Target, an acyl-CoA thioester hydrolase from Reichenbachiella (possibly one domain of it): MEYIEASISVRARFSEVDAMGVVWHGNYLKYFEDGREHLGETSNMSYMDIAKRGYFVPIVTAHVDYKSPLTFGDRIQITCRLIKSRSAKLIHEYEVKNLENNKVSCLGRTEQVFLNADTKELELTYPSFYEEWIGKTAWSTEA

Starting binder, a nanobody: DVQLVESGGGLVQPGGSLRLSCAASESILGSYLAAWYRQGPGEQRELVAVISSSGLKGYADSVKGRFTISRDNAKNMVYLLMSNLRPEDTAVYYCNRLGEGPWGQGTQVTVSS

This is the structural model for those sequences.
Amino acid sequence: MEYIEASISVRARFSEVDAMGVVWHGNYLKYFEDGREHLGETSNMSYMDIAKRGYFVPIVTAHVDYKSPLTFGDRIQITCRLIKSRSAKLIHEYEVKNLENNKVSCLGRTEQVFLNADTKELELTYPSFYEEWIGKTAWSTEA
Amino acid sequence: DVQLVESGGGLVQPGGSLRLSCAASESILGSYLAAWYRQGPGEQRELVAVISSSGLKGYADSVKGRFTISRDNAKNMVYLLMSNLRPEDTAVYYCNRLGEGPWGQGTQVTVSS
């Protein structure tokens, strides 16, 4: 498996906590977005870079596995991996880790596709600019 | 274990039509991108059409305007309506999730004059 990854740390906010005193399950998708955007920025392939080339990248699949809760004020580390694929998909994997107790709070996976902004058609292959970026990227390997 | 069964292939004259069907043993296709691929004699398998769970579609240039992909999420079925068939469309056709394996047996489409 070939991938690139980046991590960011944030604190769980009061406004993210539900009536049970834990981070509401829907806010984990926002943590995924934070991780995904940070990875795009550090690897020079953000949503804005893709949008400027005339494409949207809608999410078509999301899987979320909730392991342990987060509470207000917890420091959390969000790690996002982009998994190298031969298919014209953006495959991201996420780990949300509670740094206060070193437990994994959530694991996730999303898949996105390239949608041509003008024609509204799905692309069957990576756009050429993205294929070039794949070729220049220093992929890590995990056995 | 998901099983994919392609059907609807056959022998057809140039200009003819066929409708391929893909059945999955589980509802897994209903939540993912579904795709049709084809593999001609001595060729690599190529992607010809994709459809999202919400109905967004994409086609290879070689089939655009002639093939229509569709899905019935309630029946966990995906279809490929092939019109105005040409000899170069001769191939074994496979369905799958985009970029996924394993592959089924496929269904043979033969277009001969």

The site comprises the target's strand residues V60, T61, H63, I91, R109 and E111 and loop residues S87, A88, K89, V113, L115, L122, E123 and L124. Numbering is sequential along each chain, not by an antibody scheme. All structures and binding effects here are computed and would need experiments to confirm them.

At the start, the binder's CDR1 rests against target V60, T61, K89 and V113, and CDR2 against L122 and L124. CDR3 hydrogen bonds to S87 and K89, and its E100 forms a salt bridge with K89. Every swap is in the binder, and each design is built on and compared with the running best, initially the starting nanobody.

Design 1 makes the CDR2 swaps S52Q and L56I, and the thing to know is that they greatly weaken the predicted interaction. Beforehand, S52 grazes target L122 and L56 packs against it. The variant yields no reliable complex, so neither swap can be singled out.

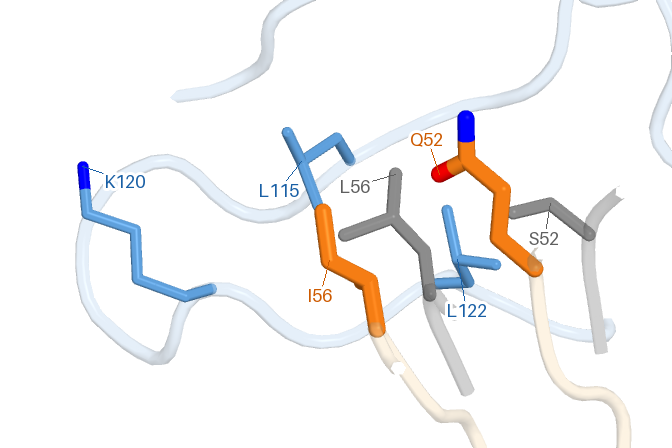
S52Q and L56I near target L115, K120 and L122, with old side chains gray, new ones orange and target residues blue. Each close-up shows one of several predicted models, with close polar atoms joined by dashes; some don't hold up in repeat predictions, and the text doesn't count them.

Assuming the binder acquires K57T and L98W, as in design 2, the complex is predicted to be more stable. CDR2 position 57 keeps its backbone hydrogen bond to target L122. In CDR3, tryptophan retains leucine's contacts with K89 and also covers target S87, A88, V113 and L124. Its broad ring plausibly supplies the gain, though the swaps come together. This becomes the running best.

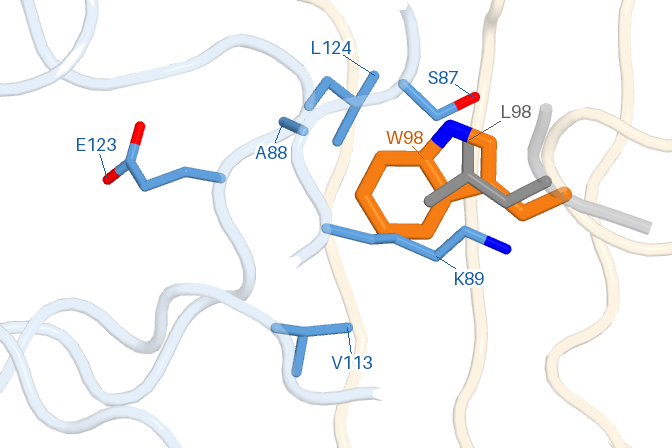
L98W among target S87, A88, K89, V113 and L124.

Should L33F and G58F be adopted (design 3), the target is expected to be held far more weakly. L33 in CDR1 packs against target V60 and V113, while G58 in CDR2 skims L122 and L124. No dependable pose emerges, and either ring might be too bulky.

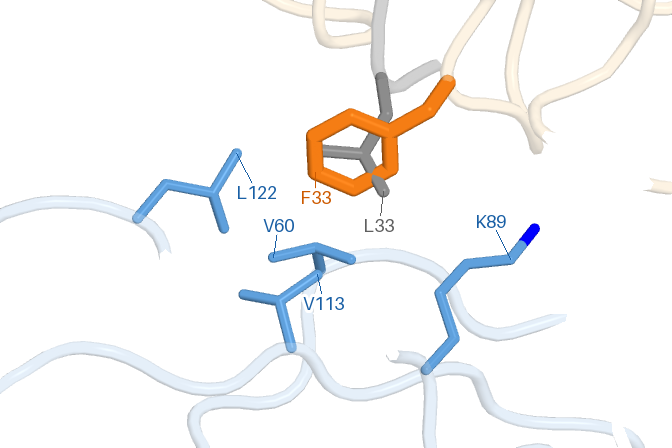
L33F beside target V60, K89, V113 and L122.

Design 4 changes the binder by G58L and W98F, and the computed outcome is a steep decline in binding. The model cannot place the binder with confidence. Leucine may crowd target L122 and L124 where glycine takes up little room, and phenylalanine offers the S87–K89 loop a smaller ring.

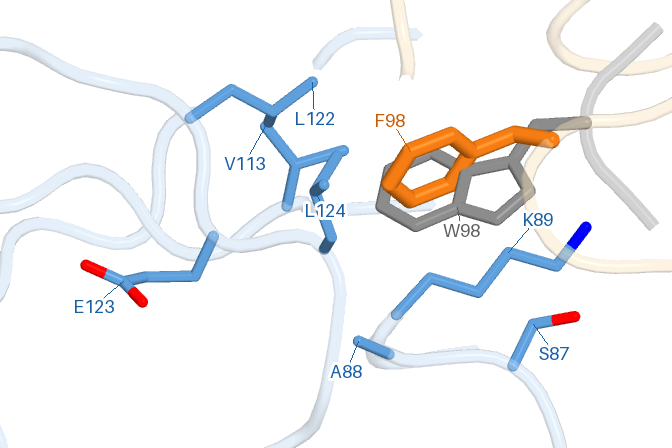
W98F near target S87, A88, K89, V113 and L124.

For L33D with L56I (design 5), predicted binding is much lower. Aspartate gives up packing on target V60 and V113 for a salt bridge with K89, but lies near the like-charged E111. I56 keeps target L122 and loses L115. Binder S53 gains a hydrogen bond to T61, while W98 loses its bond to K89 and its packing on V113. A charge seems a poor substitute for nonpolar contact here.

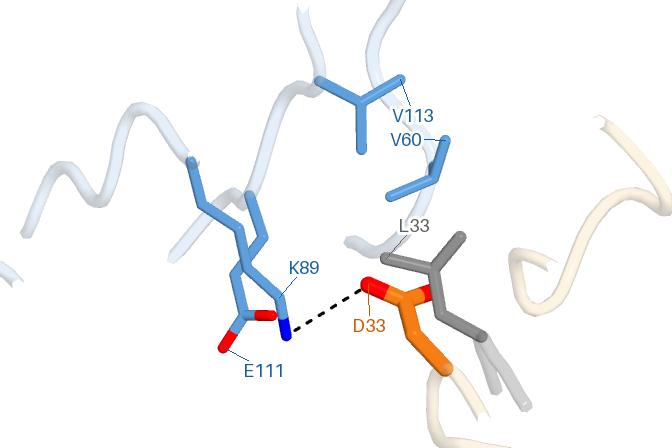
L33D among target V60, K89, E111 and V113.

Design 6 introduces L33I and T57Y, which strengthen the modelled interaction. Isoleucine packs on target V60 and V113 as leucine does, and tyrosine preserves the backbone bond to L122, so the contacts do not explain the gain. Both swaps enter the running best.

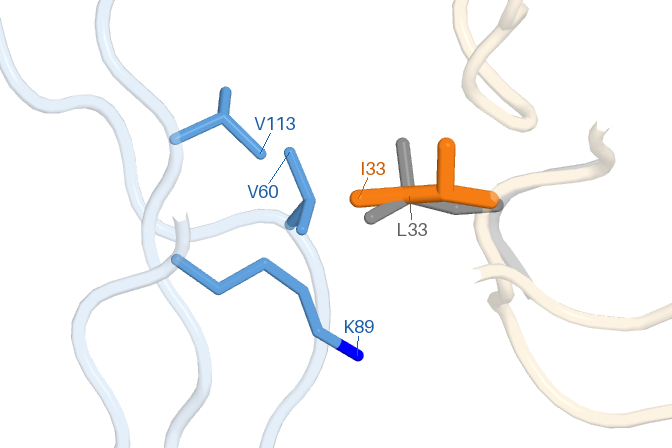
L33I beside target V60, K89 and V113.

Assuming W98F and G99Y are made (design 7), the predicted complex is much less stable. W98 lies across the target's S87–K89 loop and L124, with G99 just brushing S87. No trustworthy pose results, perhaps because the ring at 98 shrinks or because the loop needs glycine's flexibility.

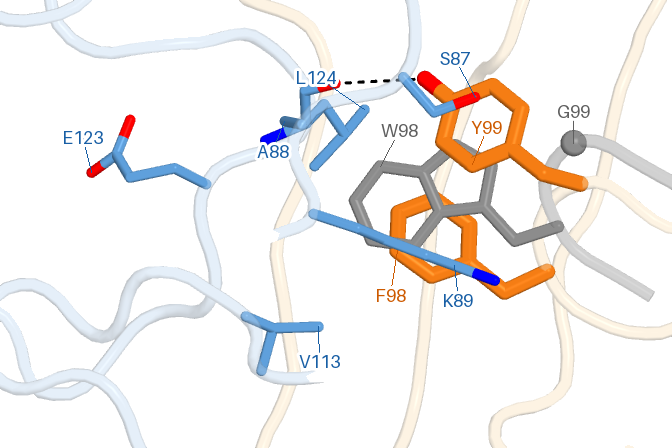
W98F and G99Y near target S87, A88, K89 and L124.

Should the binder adopt S31R and S52N (design 8), its modelled hold is far weaker. Both serines lightly touch target V60, and S31, in CDR1, also reaches T61. Neither replacement makes a lasting contact, suggesting that extra polar length is not useful in itself.

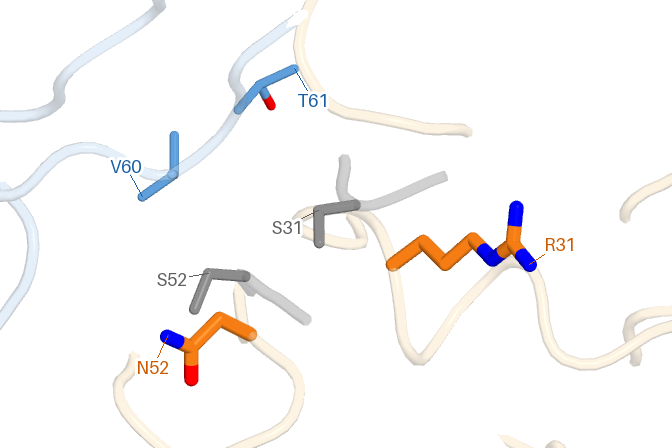
S31R and S52N near target V60 and T61.

In design 9 the changes are S31A and W98L, and predicted binding declines. Alanine grazes target V60 and T61 just as serine does. Leucine keeps the contacts with K89 but gives up S87, A88 and L124, a loss that new packing of binder Y32 on T61 apparently cannot offset. This supports the value of tryptophan's breadth.

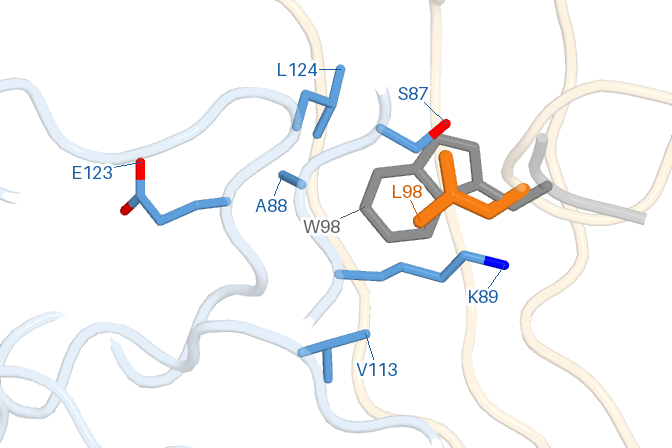
W98L among target S87, A88, K89 and L124.

For L56F, G58V and G99Y (design 10), computed binding is far lower. The swaps enlarge a leucine resting on target L122 and the glycines bordering L122, L124 and S87. Crowding is plausible, but without a credible pose the cause stays open.

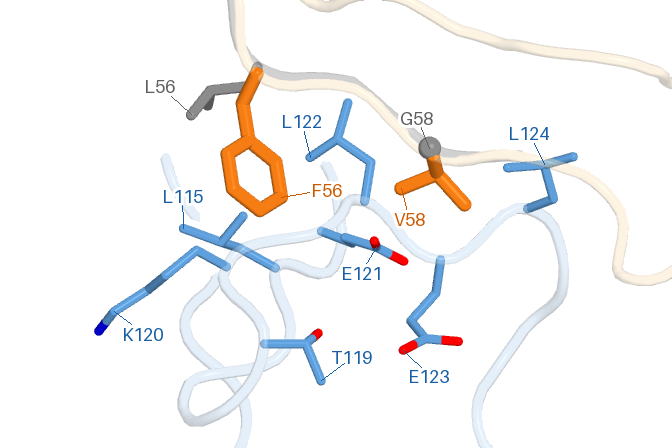
L56F and G58V, laid onto the running best's pose, near target L115, L122 and L124.

Design 11 pairs G58M with E100A, which sharply weakens the predicted interaction and leaves the pose uncertain. Alanine removes a negative charge close to target E111, which might have been expected to help. However, even a flexible side chain may not fit at 58, beside target L122 and L124, and the glutamate may have a role of its own.

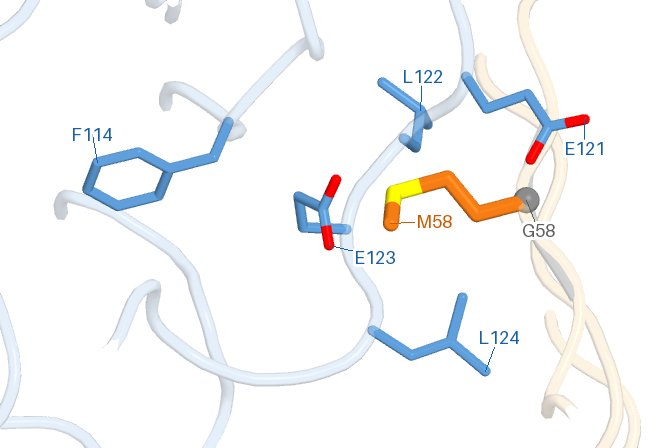
G58M, laid onto the running best's pose, near target E121, L122, E123 and L124.

Assuming the binder takes on S31N, S52P and L56I (design 12), the complex is expected to be more stable. Where the serines make only glancing contact, N31 hydrogen bonds to the backbone of target V60 and packs on T61, and P52 sits against V60, V113 and L122. Proline's compact, nonpolar ring seems suited to that patch. I56 stays on L122.

Elsewhere, binder I33 gains packing on target E111, and R97 and W98 gain backbone hydrogen bonds to K89 and S87, respectively. Binder Y57 loses its bond to L122, and K64 its salt bridge with target E121. The three swaps join the running best together, showing that L56I, also present in designs 1 and 5, can be tolerated.

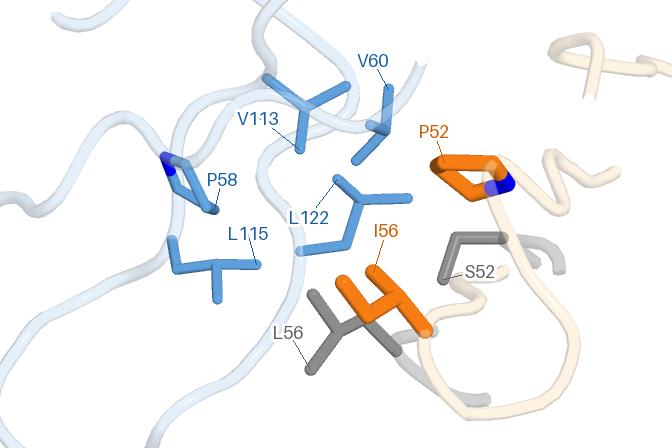
S52P and L56I among target V60, V113, L115 and L122.

Should Y59N and W98F be adopted (design 13), the predicted grip is much weaker. CDR2 position 59 skims target L124 either way. F98 keeps its contacts with the S87–K89 loop but loses L124, suggesting that one ring is too short to span both. Binder N31 also loses its bond to V60, and P52 its packing on V113.

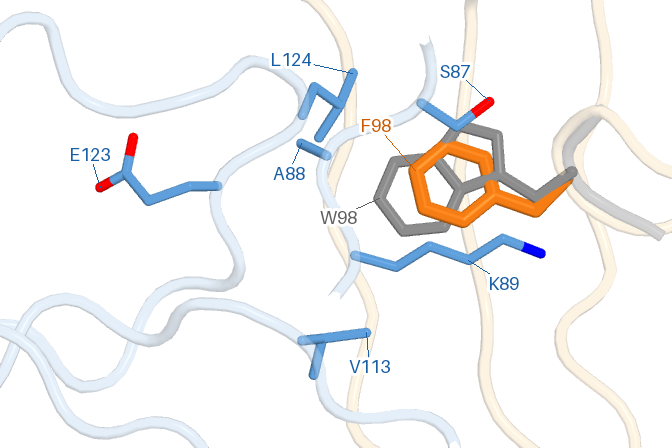
W98F beside target S87, A88, K89 and L124.

Design 14 brings A34M, P52A and Y59V, and the modelled result is a decline. CDR1 position 34 stays off the target, and 59 still grazes L124. Alanine keeps target V60 but loses V113 and L122, probably through its smaller size. The contacts that N31, I33 and R97 gain in design 12 disappear. Those of binder Y57 and K64 return and W98 reaches L122, apparently without compensating.

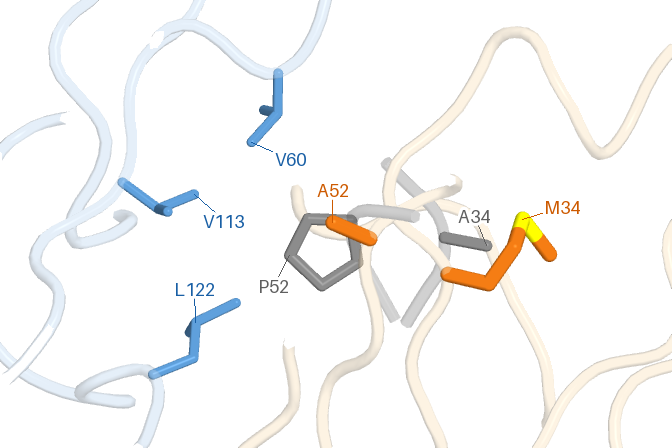
P52A and A34M, shown with target V60, V113 and L122.

For V50T with G99L (design 15), expected binding is far lower, and no convincing pose is found. Threonine brings a hydroxyl to where CDR2's V50 packs on target L122 and L124, and leucine adds bulk beside S87. Either could be responsible.

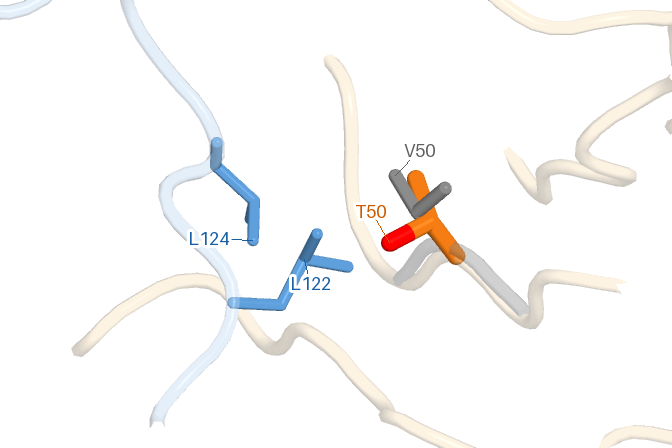
V50T, laid onto the running best's pose, beside target L122 and L124.

Design 16 combines I33F and G99L, which greatly weaken the computed interaction. I33 fits against target V60 and E111, and G99 brushes S87, but the variant has no well-defined placement. Phenylalanine at 33 again coincides with replacing a glycine, so its own cost remains unknown.

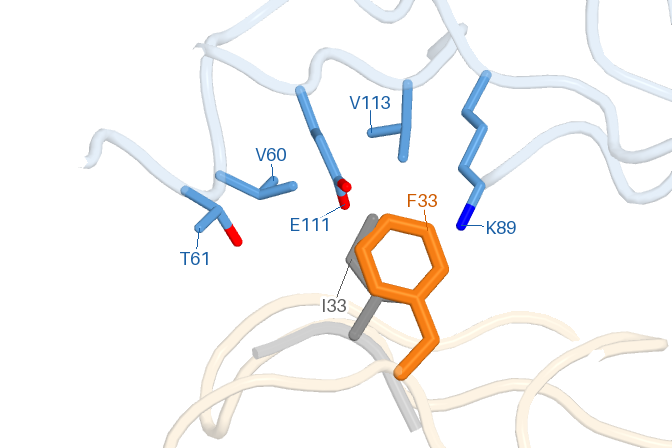
I33F near target V60, K89, E111 and V113.

Assuming V50W, Y57I and W98E are introduced (design 17), the predicted complex is far less stable, with no reliable pose. Y57 has little contact to lose. More plausibly, tryptophan overfills V50's place against target L122 and L124, or glutamate forfeits W98's broad packing despite the nearby positive K89.

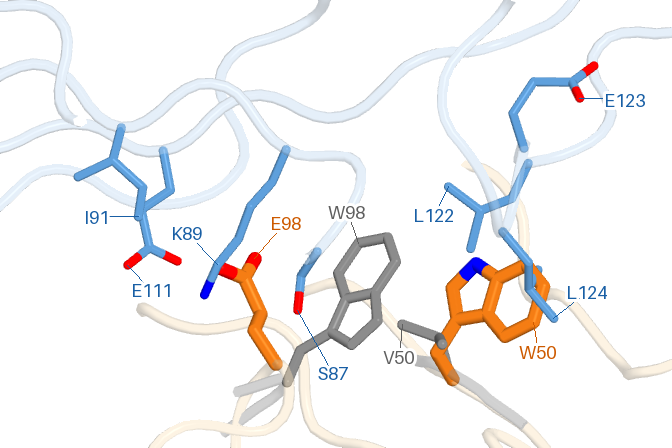
V50W and W98E, laid onto the running best's pose, near target S87, K89, L122 and L124.

Should Y57P, Y59W and G99S be adopted (design 18), the target is predicted to be held much more weakly. These positions still only graze target L122, L124 and S87, respectively. Binder K64 regains E121, W98 reaches L122 and E100 meets R86, but N31 loses its bond to V60, I33 its packing on E111, and P52 its packing on V113. Altered loop shapes may be shifting the binder.

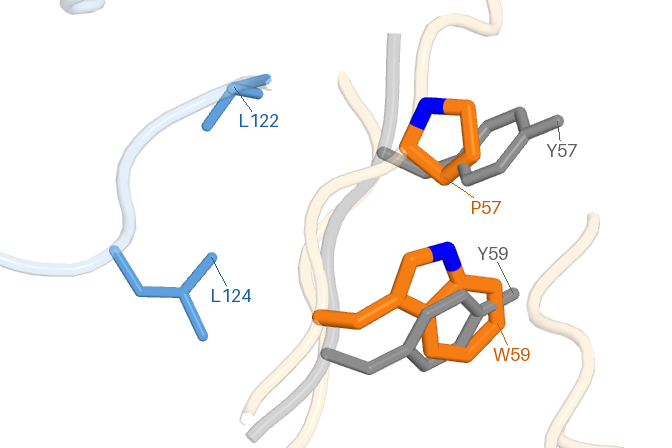
Y57P and Y59W near target L122 and L124.

The overall best is design 12, which carries S31N, L33I, S52P, L56I, K57Y and L98W. It has a confidently modelled interface and is predicted to bind far better than the start.

Its sequence is: DVQLVESGGGLVQPGGSLRLSCAASESILGNYIAAWYRQGPGEQRELVAVIPSSGIYGYADSVKGRFTISRDNAKNMVYLLMSNLRPEDTAVYYCNRWGEGPWGQGTQVTVSS

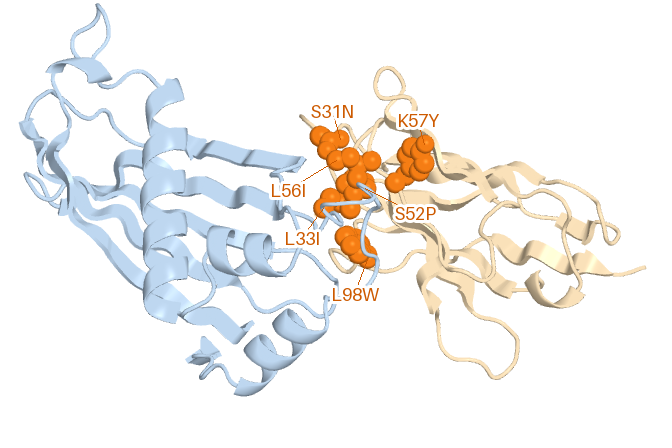
The final complex, with the target pale blue, the binder pale orange and side chains that differ from the start as orange spheres.

The predictions favor close nonpolar packing on the target's V60, V113, L122 and L124. The binder supplies it with isoleucine at 33 and 56, valine at 50, proline at 52 and the framework's L47. Tryptophan is preferred at 98, where it spans the S87–K89 loop and L124. Polar contacts complete the interface: N31 bonds to the backbone of target V60, the backbones of R97 and W98 engage the S87–K89 loop, and E100 forms salt bridges with target K89 and R109 despite lying near E111.

The predictions also favor keeping binder G58 and G99, since every design replacing either fares far worse. They disfavor smaller residues at 98, aspartate or phenylalanine at 33, glutamine or asparagine at 52, and replacement of V50 or Y59. Because every design combines swaps, these preferences are inferences from recurring patterns and contacts.